# One Interface, Residue by Residue: A Nanobody Against a Streptomyces N-acetyltransferase

The target is an N-acetyltransferase from Streptomyces; the sequence shown may be one domain of it.

Target sequence: MDPHDESTVIGADGLLLRPWREQHLPAVLTAYEDPAMRRWLAVQVSGPDGAADWLEAQRTGWASGTRFAFAVTERGREDELLGNVVMKQLDLVNGQAEMGYWTTAPARGRGVASRALAALTDWAFTTFGEQGLLRLELLHQLDNVASCRVAEKCGYPLARVIPALPPDYPLDGHVHVREAPVAAAVVSPPADRRGEAAGTGGGRASGR

Starting nanobody, numbered sequentially along the chain: EVQLVESGGGLVQAGGSLRLSCVASGIKVERSVLAWYRQPPGNERDWVATIKGESTYYADSVKGRFTVSRDNAKNTLYLQMNSLEPEDTATYYCWDHHNRIWGQGTLVTVSS

Predicted complex (target, then binder):
Amino acid sequence: MDPHDESTVIGADGLLLRPWREQHLPAVLTAYEDPAMRRWLAVQVSGPDGAADWLEAQRTGWASGTRFAFAVTERGREDELLGNVVMKQLDLVNGQAEMGYWTTAPARGRGVASRALAALTDWAFTTFGEQGLLRLELLHQLDNVASCRVAEKCGYPLARVIPALPPDYPLDGHVHVREAPVAAAVVSPPADRRGEAAGTGGGRASGR
Amino acid sequence: EVQLVESGGGLVQAGGSLRLSCVASGIKVERSVLAWYRQPPGNERDWVATIKGESTYYADSVKGRFTVSRDNAKNTLYLQMNSLEPEDTATYYCWDHHNRIWGQGTLVTVSS
């Protein structure tokens, strides 16, 4: 099975979401020079070797079925990178995954994050619902108001507050949760309904 | 199903030592972000230490006295507490960041 299936395309609301490719890497390097990316993202990317490693991590995630990251572009302008949206730490045993995103500095204020997250949310439940995906989480630090707004726009209501976990999460965090469509949830056994995100990702948004 | 079970708490004199254990099931401790928190009587739950990959992190109040570690074969997280002070009296909890799971807690009482 080819983990880099180039036929995988999500089109929605004037955007195209495609698996990351080498052609995107110069724009990724430019995006990671932005101070907002440094402030809100735990993973940093610098230099051509760092970009290549970053791309290989995306490919490895596809191959293992645990991480599905997409380059976000506008339909008809696929040479302009707008951002990244990712479903990560897919855990079908517990029925959960974490969502993440960032937008490039020029793309902010154009509704890209909300549109991309909505598109990936639909794709995630369509693709993995019958395999047991029950919930998606988006996490952010308390002070990341932009990420809070994106979550609410996309139907991820606040589900709980979790404790600060220094050093990566010096403040308490918000966990926003989107449940699977009602029919899938009714059929499920008493599976763990708990939302979960690990590592550095959840709730990180380039919008701050 | 993920579970965390703490043990090793008890009474100890100031200056003494204890080792707390947190036995995990449903996760692999070597691939987890795990932490210890403590809740002093009548107070909020405070962060104590984090283990993430090969890195460990500590609250200023416990640096140099407490050590977090794990035994992958036993799927167990440890907190070695040395030079205990009365201010260390609390219920200690382990936390699994990914699954949002607390253990039940274990009480440590440090007498002066």

The structures and the changes in binding described here are all computed; none has been measured in the lab.

## Trial 1: Tyr57→Phe/His98→Tyr

The Tyr57→Phe/His98→Tyr variant is thought to leave this binder just as able to bind the target, so the starting design remains the running best. In CDR2, binder Tyr57 packs against target Pro167, and Phe57 does the same. In CDR3, His98 hydrogen-bonds to and packs on target Gln89, whereas Tyr98 lies against Glu196 and Ala197. One set of contacts replaces another, which may be why the prediction barely moves.

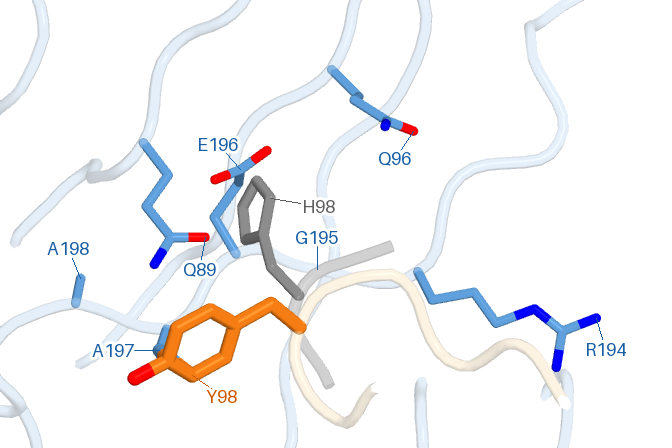
His98→Tyr, with the old side chain in gray, the new one in orange and target residues, including Gln89, Glu196 and Ala197, in blue. The close-ups each come from a single predicted structure, whose polar contacts are dashed; the text counts only contacts that most of the models share.

## Trial 2: Lys52→Arg/Asp96→Arg

The Lys52→Arg/Asp96→Arg variant binds the target about equally, probably, and the running best stays as it was. Lys52, in CDR2, forms a salt bridge with target Asp168, and Arg52 keeps it. Position 96, in CDR3, has no steady contact with the target before or after, although the pose shifts. Both Lys and Arg are positively charged, so either can plausibly pair with the acidic Asp168.

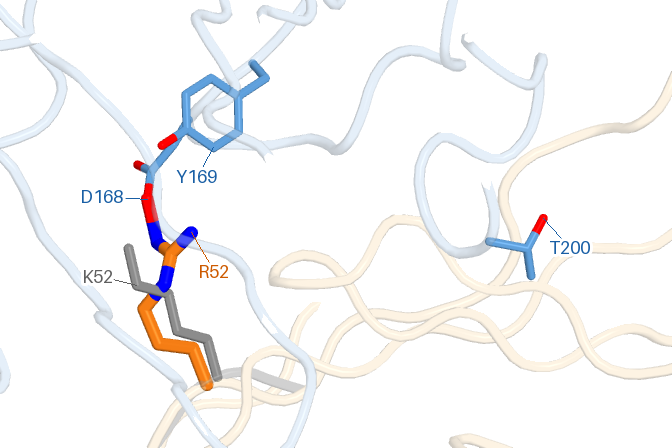
Lys52→Arg beside target residues Asp168 and Tyr169.

## Trial 3: Asn99→Ser/Arg100→Lys

The Asn99→Ser/Arg100→Lys variant's predicted grip on the target is tighter than before, and it becomes the running best. Both positions are in CDR3. Residue 99 makes only slight contact with the target in either form. Arg100 pairs with target Glu196 and packs on Ile162, but sits close to Arg160, which carries the same charge. Lys100 instead forms a salt bridge with Glu137 and packs on Arg160, Ile162 and Val175. The pose shifts too. The new pairing with Glu137 may help, but the trial cannot separate the two substitutions.

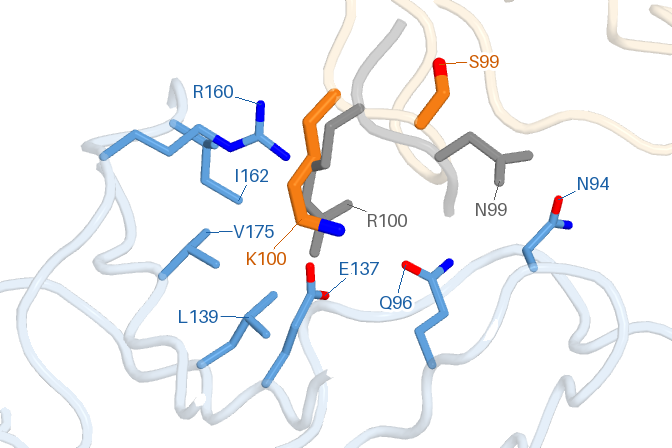
Asn99→Ser and Arg100→Lys near target residues Gln96, Glu137, Arg160 and Ile162.

## Trial 4: Tyr57→Phe/Trp95→Gly

It seems that Tyr57→Phe/Trp95→Gly, when placed in the running best, is strongly unfavorable to binding, so it is not carried forward. Phe57 still packs on target Pro167. Trp95, in CDR3, covers target Ile162 and Pro163, while Gly95 makes no steady contact. Losing a large aromatic side chain from a nonpolar patch is the likelier cause, though the pair was tested together.

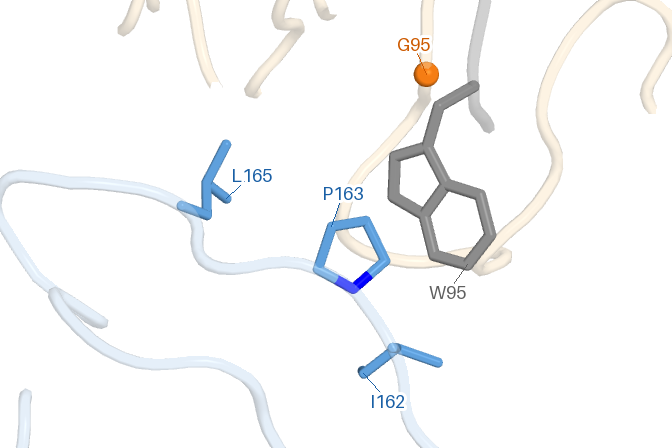
Trp95→Gly near target residues Ile162, Pro163 and Leu165.

## Trial 5: Arg31→Ser/His97→Tyr

Swapping in Arg31→Ser/His97→Tyr will, by prediction, leave the binder an equally good binder of the target; the running best is unchanged. Residue 31, in CDR1, has no steady target contact in either form. In CDR3, His97 packs on target Leu165 and Tyr169; Tyr97 keeps both and adds Leu139. Trp95 also gains packing on Leu165, but Thr50 loses its hydrogen bond to the backbone of Pro166, and Lys100 loses its packing on Val175. These gains and losses may roughly cancel.

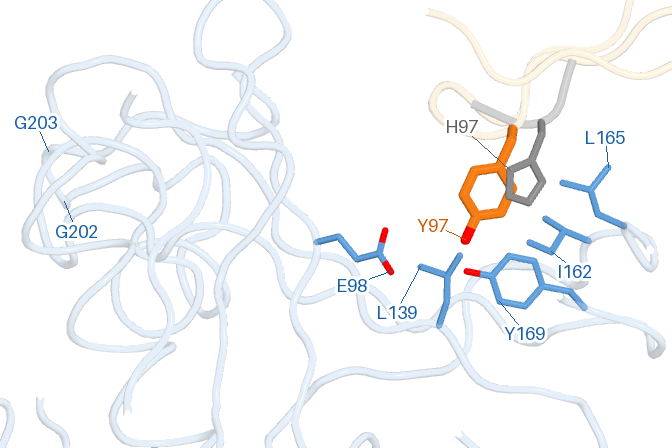
His97→Tyr near target residues Leu139, Leu165 and Tyr169.

## Trial 6: Val33→Trp/Lys100→His

When you put Val33→Trp/Lys100→His into the binder, predicted affinity for the target rises, and this variant becomes the running best. Val33, in CDR1, only grazes target Leu165, whereas Trp33 packs on Leu165, Asp168 and Tyr169. His100 exchanges the salt bridge with Glu137 for a hydrogen bond and still packs on Arg160, Ile162 and Val175. The pose shifts, and His98 gains a hydrogen bond to Gln96. The broad aromatic surface of Trp33 may contribute, but the share owed to each substitution is unknown.

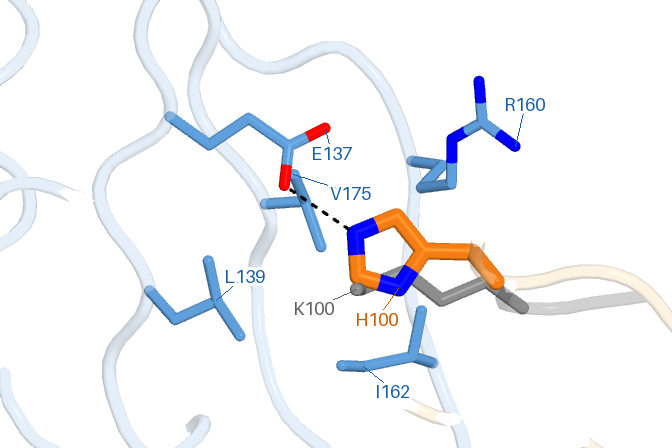
Lys100→His near target residues Glu137, Arg160, Ile162 and Val175.

## Trial 7: Ala35→Gly/His97→Ile

The Ala35→Gly/His97→Ile variant is thought to leave this binder less able to bind the target, so the running best stands. Residue 35, in CDR1, touches target Leu165 lightly in both forms. Ile97 still packs on Leu165 and Tyr169, as His97 does. The pose shifts, however, and His98 loses its hydrogen bond to Gln96. That loss may matter, but the contacts at the substituted positions do not themselves explain the drop.

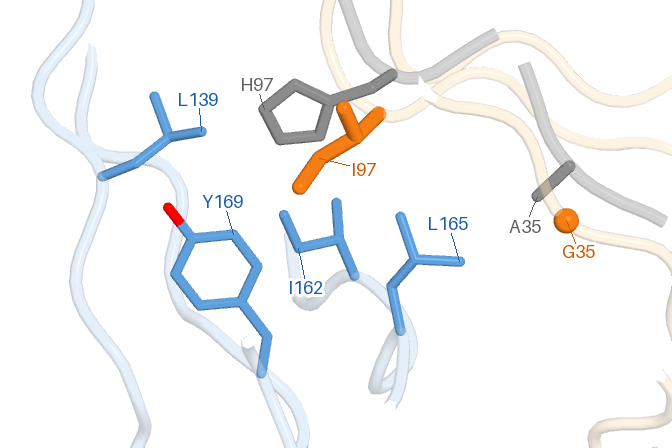
Ala35→Gly and His97→Ile near target residues Leu165 and Tyr169.

## Trial 8: Tyr57→Asn/Trp95→Lys

The Tyr57→Asn/Trp95→Lys variant binds the target far worse, probably, and is set aside. In the running best, Tyr57 packs on target Pro167 and Trp95 on Ile162 and Pro163. The variant's modelled pose is too uncertain for its new contacts to be read. Two aromatic side chains facing nonpolar residues have become polar ones, a plausible reason for the large loss, but not one that can be assigned to either position.

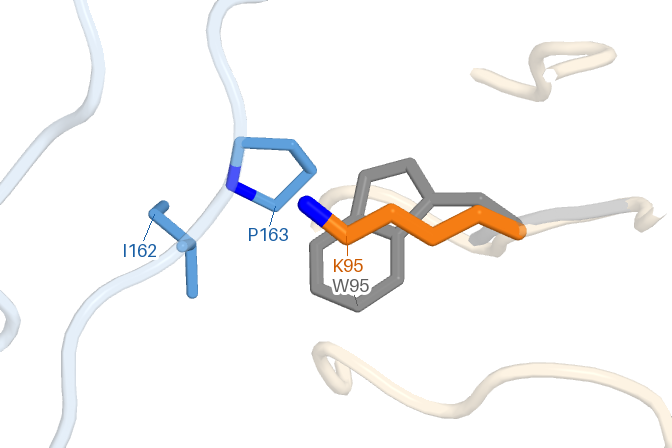
Trp95→Lys laid onto the earlier design's pose, near target residues Ile162 and Pro163.

## Trial 9: Tyr57→Trp/His100→Arg

The Tyr57→Trp/His100→Arg variant's predicted grip on the target is looser than before, so the running best does not change. Trp57 keeps the packing on target Pro167. Arg100 gains a salt bridge with Glu137 and packing on Leu139, but no longer packs on Val175, and His98 loses its hydrogen bond to Gln96. Arg100 also brings a positive charge up against the target's Arg160, which may offset the attraction to Glu137.

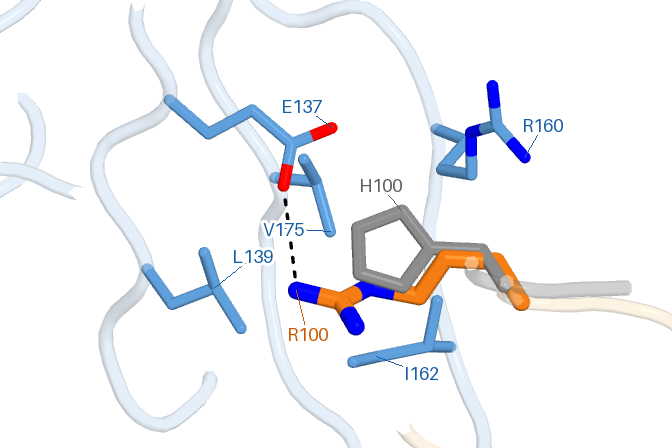
His100→Arg near target residues Glu137, Leu139, Arg160 and Val175.

## Trial 10: Lys52→Tyr/His100→Leu

It seems that Lys52→Tyr/His100→Leu, when placed in the running best, is strongly unfavorable to binding; it is not kept. Lys52 pairs with target Asp168, and His100 hydrogen-bonds to Glu137 while packing on Arg160, Ile162 and Val175. No reliable pose emerges for the variant, so its contacts cannot be compared. Tyr52 lacks the positive charge that suits Asp168, and the Leu100 side chain cannot hydrogen-bond to Glu137. Either change, or both, could be responsible.

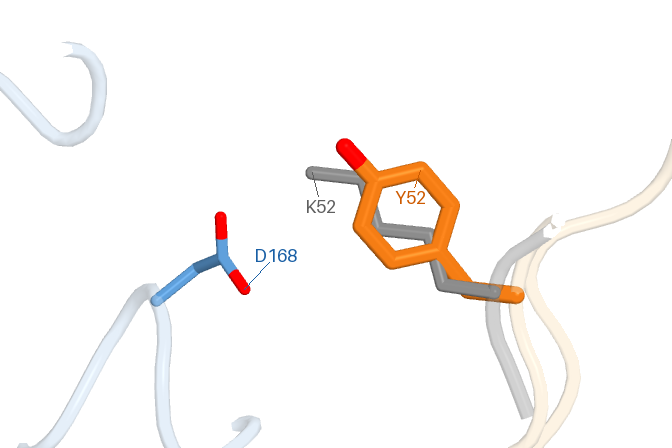
Lys52→Tyr laid onto the earlier design's pose, near target residue Asp168.

## Trial 11: His98→Arg/Ser99→Asn

Swapping in His98→Arg/Ser99→Asn will, by prediction, leave the binder a stronger binder of the target, and the variant becomes the running best. His98 packs on target Gln89 and Gln96 and hydrogen-bonds to Gln96 through both side chain and backbone. Arg98 concentrates on Gln89, packing there and hydrogen-bonding to its side chain and backbone. Asn99 now hydrogen-bonds to Gln96, which Ser99 only grazed. The pose shifts as well. Together the two polar side chains engage both glutamines, which may explain the gain.

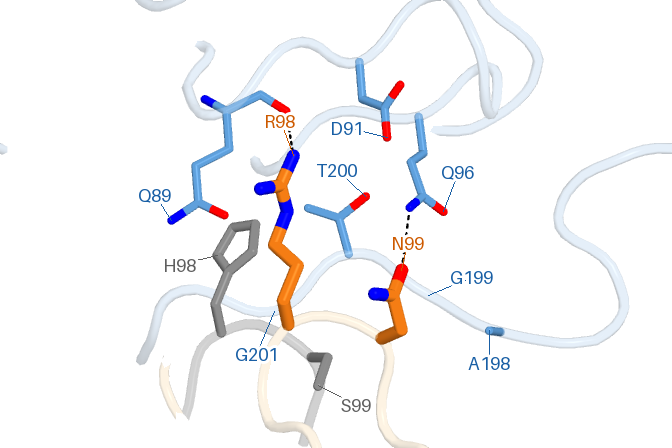
His98→Arg and Ser99→Asn near target residues Gln89 and Gln96.

## Trial 12: Tyr57→Phe/Asn99→Gly

When you put Tyr57→Phe/Asn99→Gly into the binder, predicted affinity for the target falls, and the running best holds its place. Phe57 again packs on target Pro167. Gly99 has no side chain with which to replace Asn99's hydrogen bond to Gln96, and it makes no steady contact. The pose shifts, and Thr50 loses its hydrogen bond to the backbone of Pro166. These lost polar contacts may account for the decline.

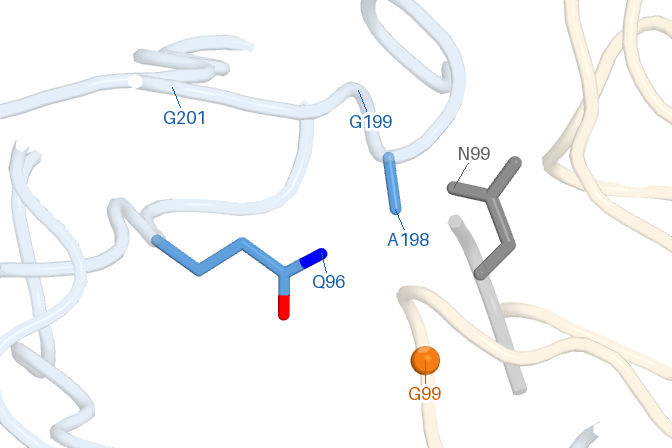
Asn99→Gly near target residue Gln96.

## Trial 13: Ala35→Gly/Asn99→Ser

The Ala35→Gly/Asn99→Ser variant is thought to leave this binder just as able to bind the target; the running best is retained. Gly35 touches target Leu165 as lightly as Ala35 does. Ser99 loses the hydrogen bond to Gln96 and has no steady contact, yet the prediction holds. The contacts do not explain why. The Gln96 bond may be worth little by itself, or the other substitution may compensate.

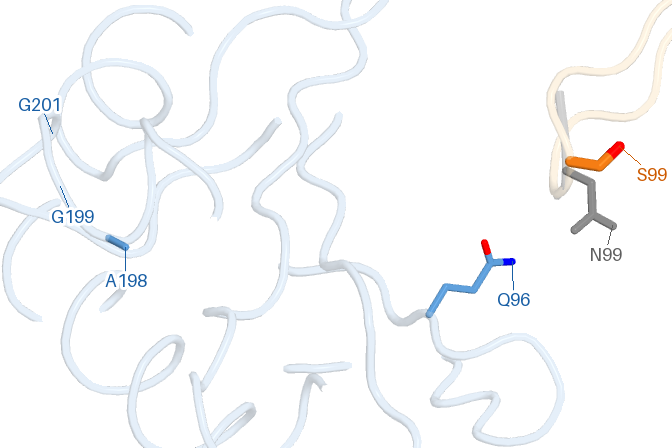
Asn99→Ser near target residue Gln96.

## Trial 14: Trp33→Thr/Arg98→Lys

The Trp33→Thr/Arg98→Lys variant binds the target worse, probably, and is not carried forward. Trp33 packs on target Leu165, Asp168 and Tyr169; the much smaller Thr33 only skims Leu165. Lys98 gives up Arg98's contacts with Gln89 for a salt bridge with Asp91. That new charge pairing evidently does not make up for what is lost across the two positions, at least in the model.

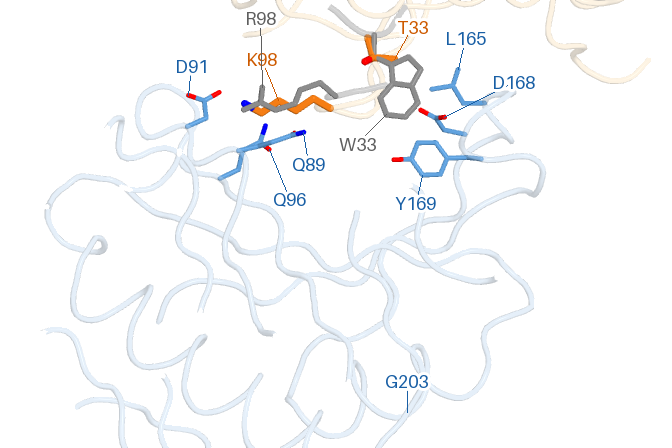
Trp33→Thr and Arg98→Lys near target residues Gln89, Asp91, Leu165 and Tyr169.

## Trial 15: Tyr57→Phe/Arg98→Val

The Tyr57→Phe/Arg98→Val variant's predicted grip on the target is much looser than before, so the running best remains. Phe57 keeps its place on target Pro167. Val98 loses every contact with Gln89 and merely brushes Arg194. As the pose shifts, His100 trades its hydrogen bond to Glu137 for one to Arg160 and stops packing on Val175. Val98's nonpolar side chain cannot hydrogen-bond to Gln89, a likely part of the loss.

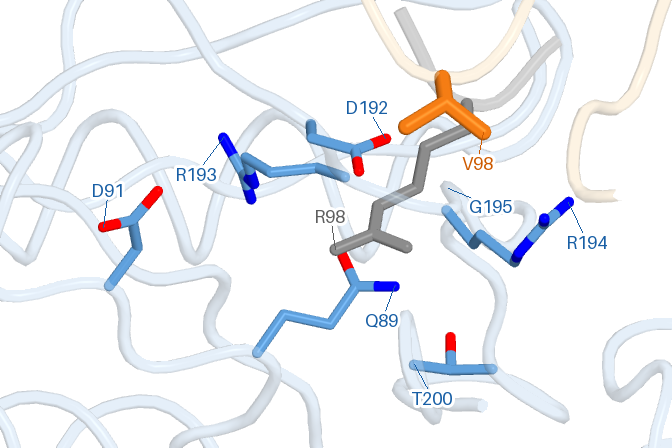
Arg98→Val near target residues Gln89 and Arg194.

## Trial 16: Arg98→Val/His100→Tyr

It seems that Arg98→Val/His100→Tyr, when placed in the running best, is strongly unfavorable to binding, and it is dropped. Val98 again abandons target Gln89, this time grazing Arg193. Tyr100 still packs on Arg160, Ile162 and Val175, but hydrogen-bonds to Arg193 instead of Glu137, and the pose shifts. Since most of the packing at position 100 survives, the lost polar contacts with Gln89 and Glu137 are the more plausible reason.

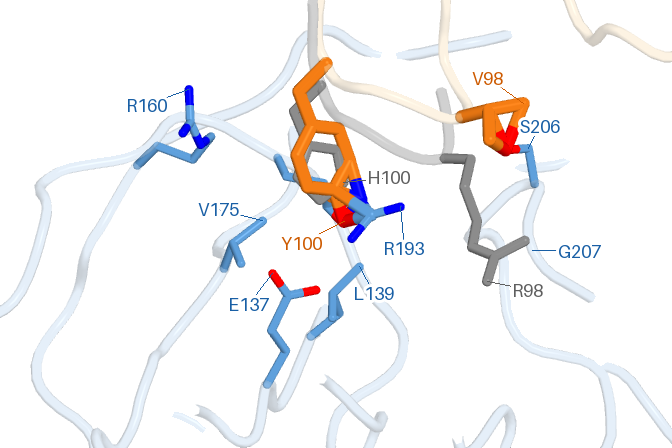
Arg98→Val and His100→Tyr near target residues Glu137, Arg160, Val175 and Arg193.

## Trial 17: Tyr57→Trp/Arg98→Tyr

Swapping in Tyr57→Trp/Arg98→Tyr will, by prediction, leave the binder a weaker binder of the target, so the running best is unchanged. Trp57 still packs on target Pro167. Tyr98 packs on Gln89 but makes neither of Arg98's hydrogen bonds there. With the shift in pose, Lys52 loses its salt bridge with Asp168 and His100 its hydrogen bond to Glu137. Packing alone may not repay so many lost polar contacts.

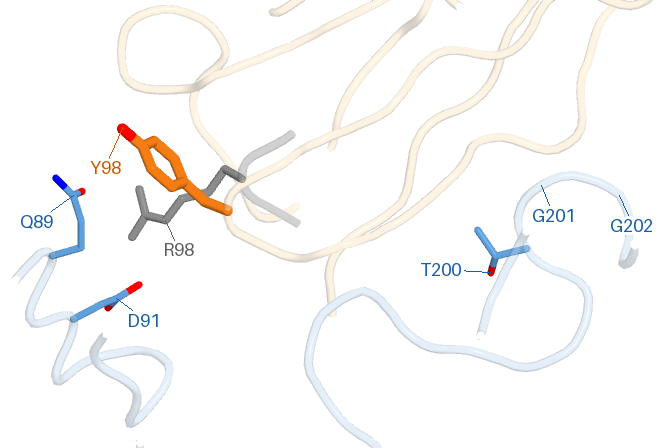
Arg98→Tyr near target residues Gln89 and Asp91.

## The final design

The best design overall is the variant from Trial 11. It differs from the start by Val33→Trp, His98→Arg and Arg100→His; position 99 has returned to Asn. It is predicted to bind far better than the starting nanobody, with moderate confidence in the modelled interface.

Final nanobody: EVQLVESGGGLVQAGGSLRLSCVASGIKVERSWLAWYRQPPGNERDWVATIKGESTYYADSVKGRFTVSRDNAKNTLYLQMNSLEPEDTATYYCWDHRNHIWGQGTLVTVSS

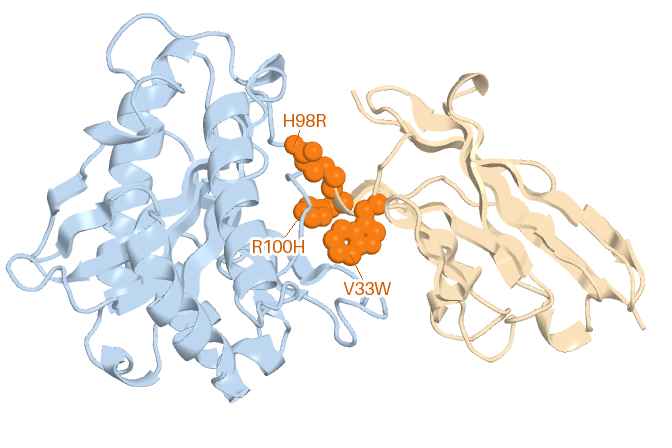
The whole final complex, with the target in pale blue, the binder in pale orange and the side chains that differ from the start as orange spheres.

## What this target wants from a binder

The predictions favor aromatic side chains over the target's nonpolar surface. Trp95 covers Ile162 and Pro163, and both variants that removed it fared far worse, though each carried a second substitution. Trp33 suits Leu165 and Tyr169. At position 57, Phe and Trp both keep the packing on Pro167, but neither appears in a variant that beats Tyr. Position 97 tolerates His or Tyr; Ile looks less suitable. Framework residues Tyr37, Trp47 and Trp102 also pack on the target's prolines, but were never varied.

Around that surface, the predictions favor matched polar groups. A positive charge at position 52 suits Asp168. Arg98 suits Gln89: Lys and Tyr accompany weaker predicted binding, and Val much weaker. At position 100, His can hydrogen-bond to Glu137 while packing beside Arg160; Arg, Leu and Tyr all appear in poorer variants. Asn99 can reach Gln96, but Ser may serve as well, while Gly is doubtful.

What to avoid, then, is stripping aromatics from the nonpolar patch, placing nonpolar side chains opposite Gln89, or giving up the charge that faces Asp168. Because the substitutions were tested in pairs, these remain leanings to test rather than settled rules.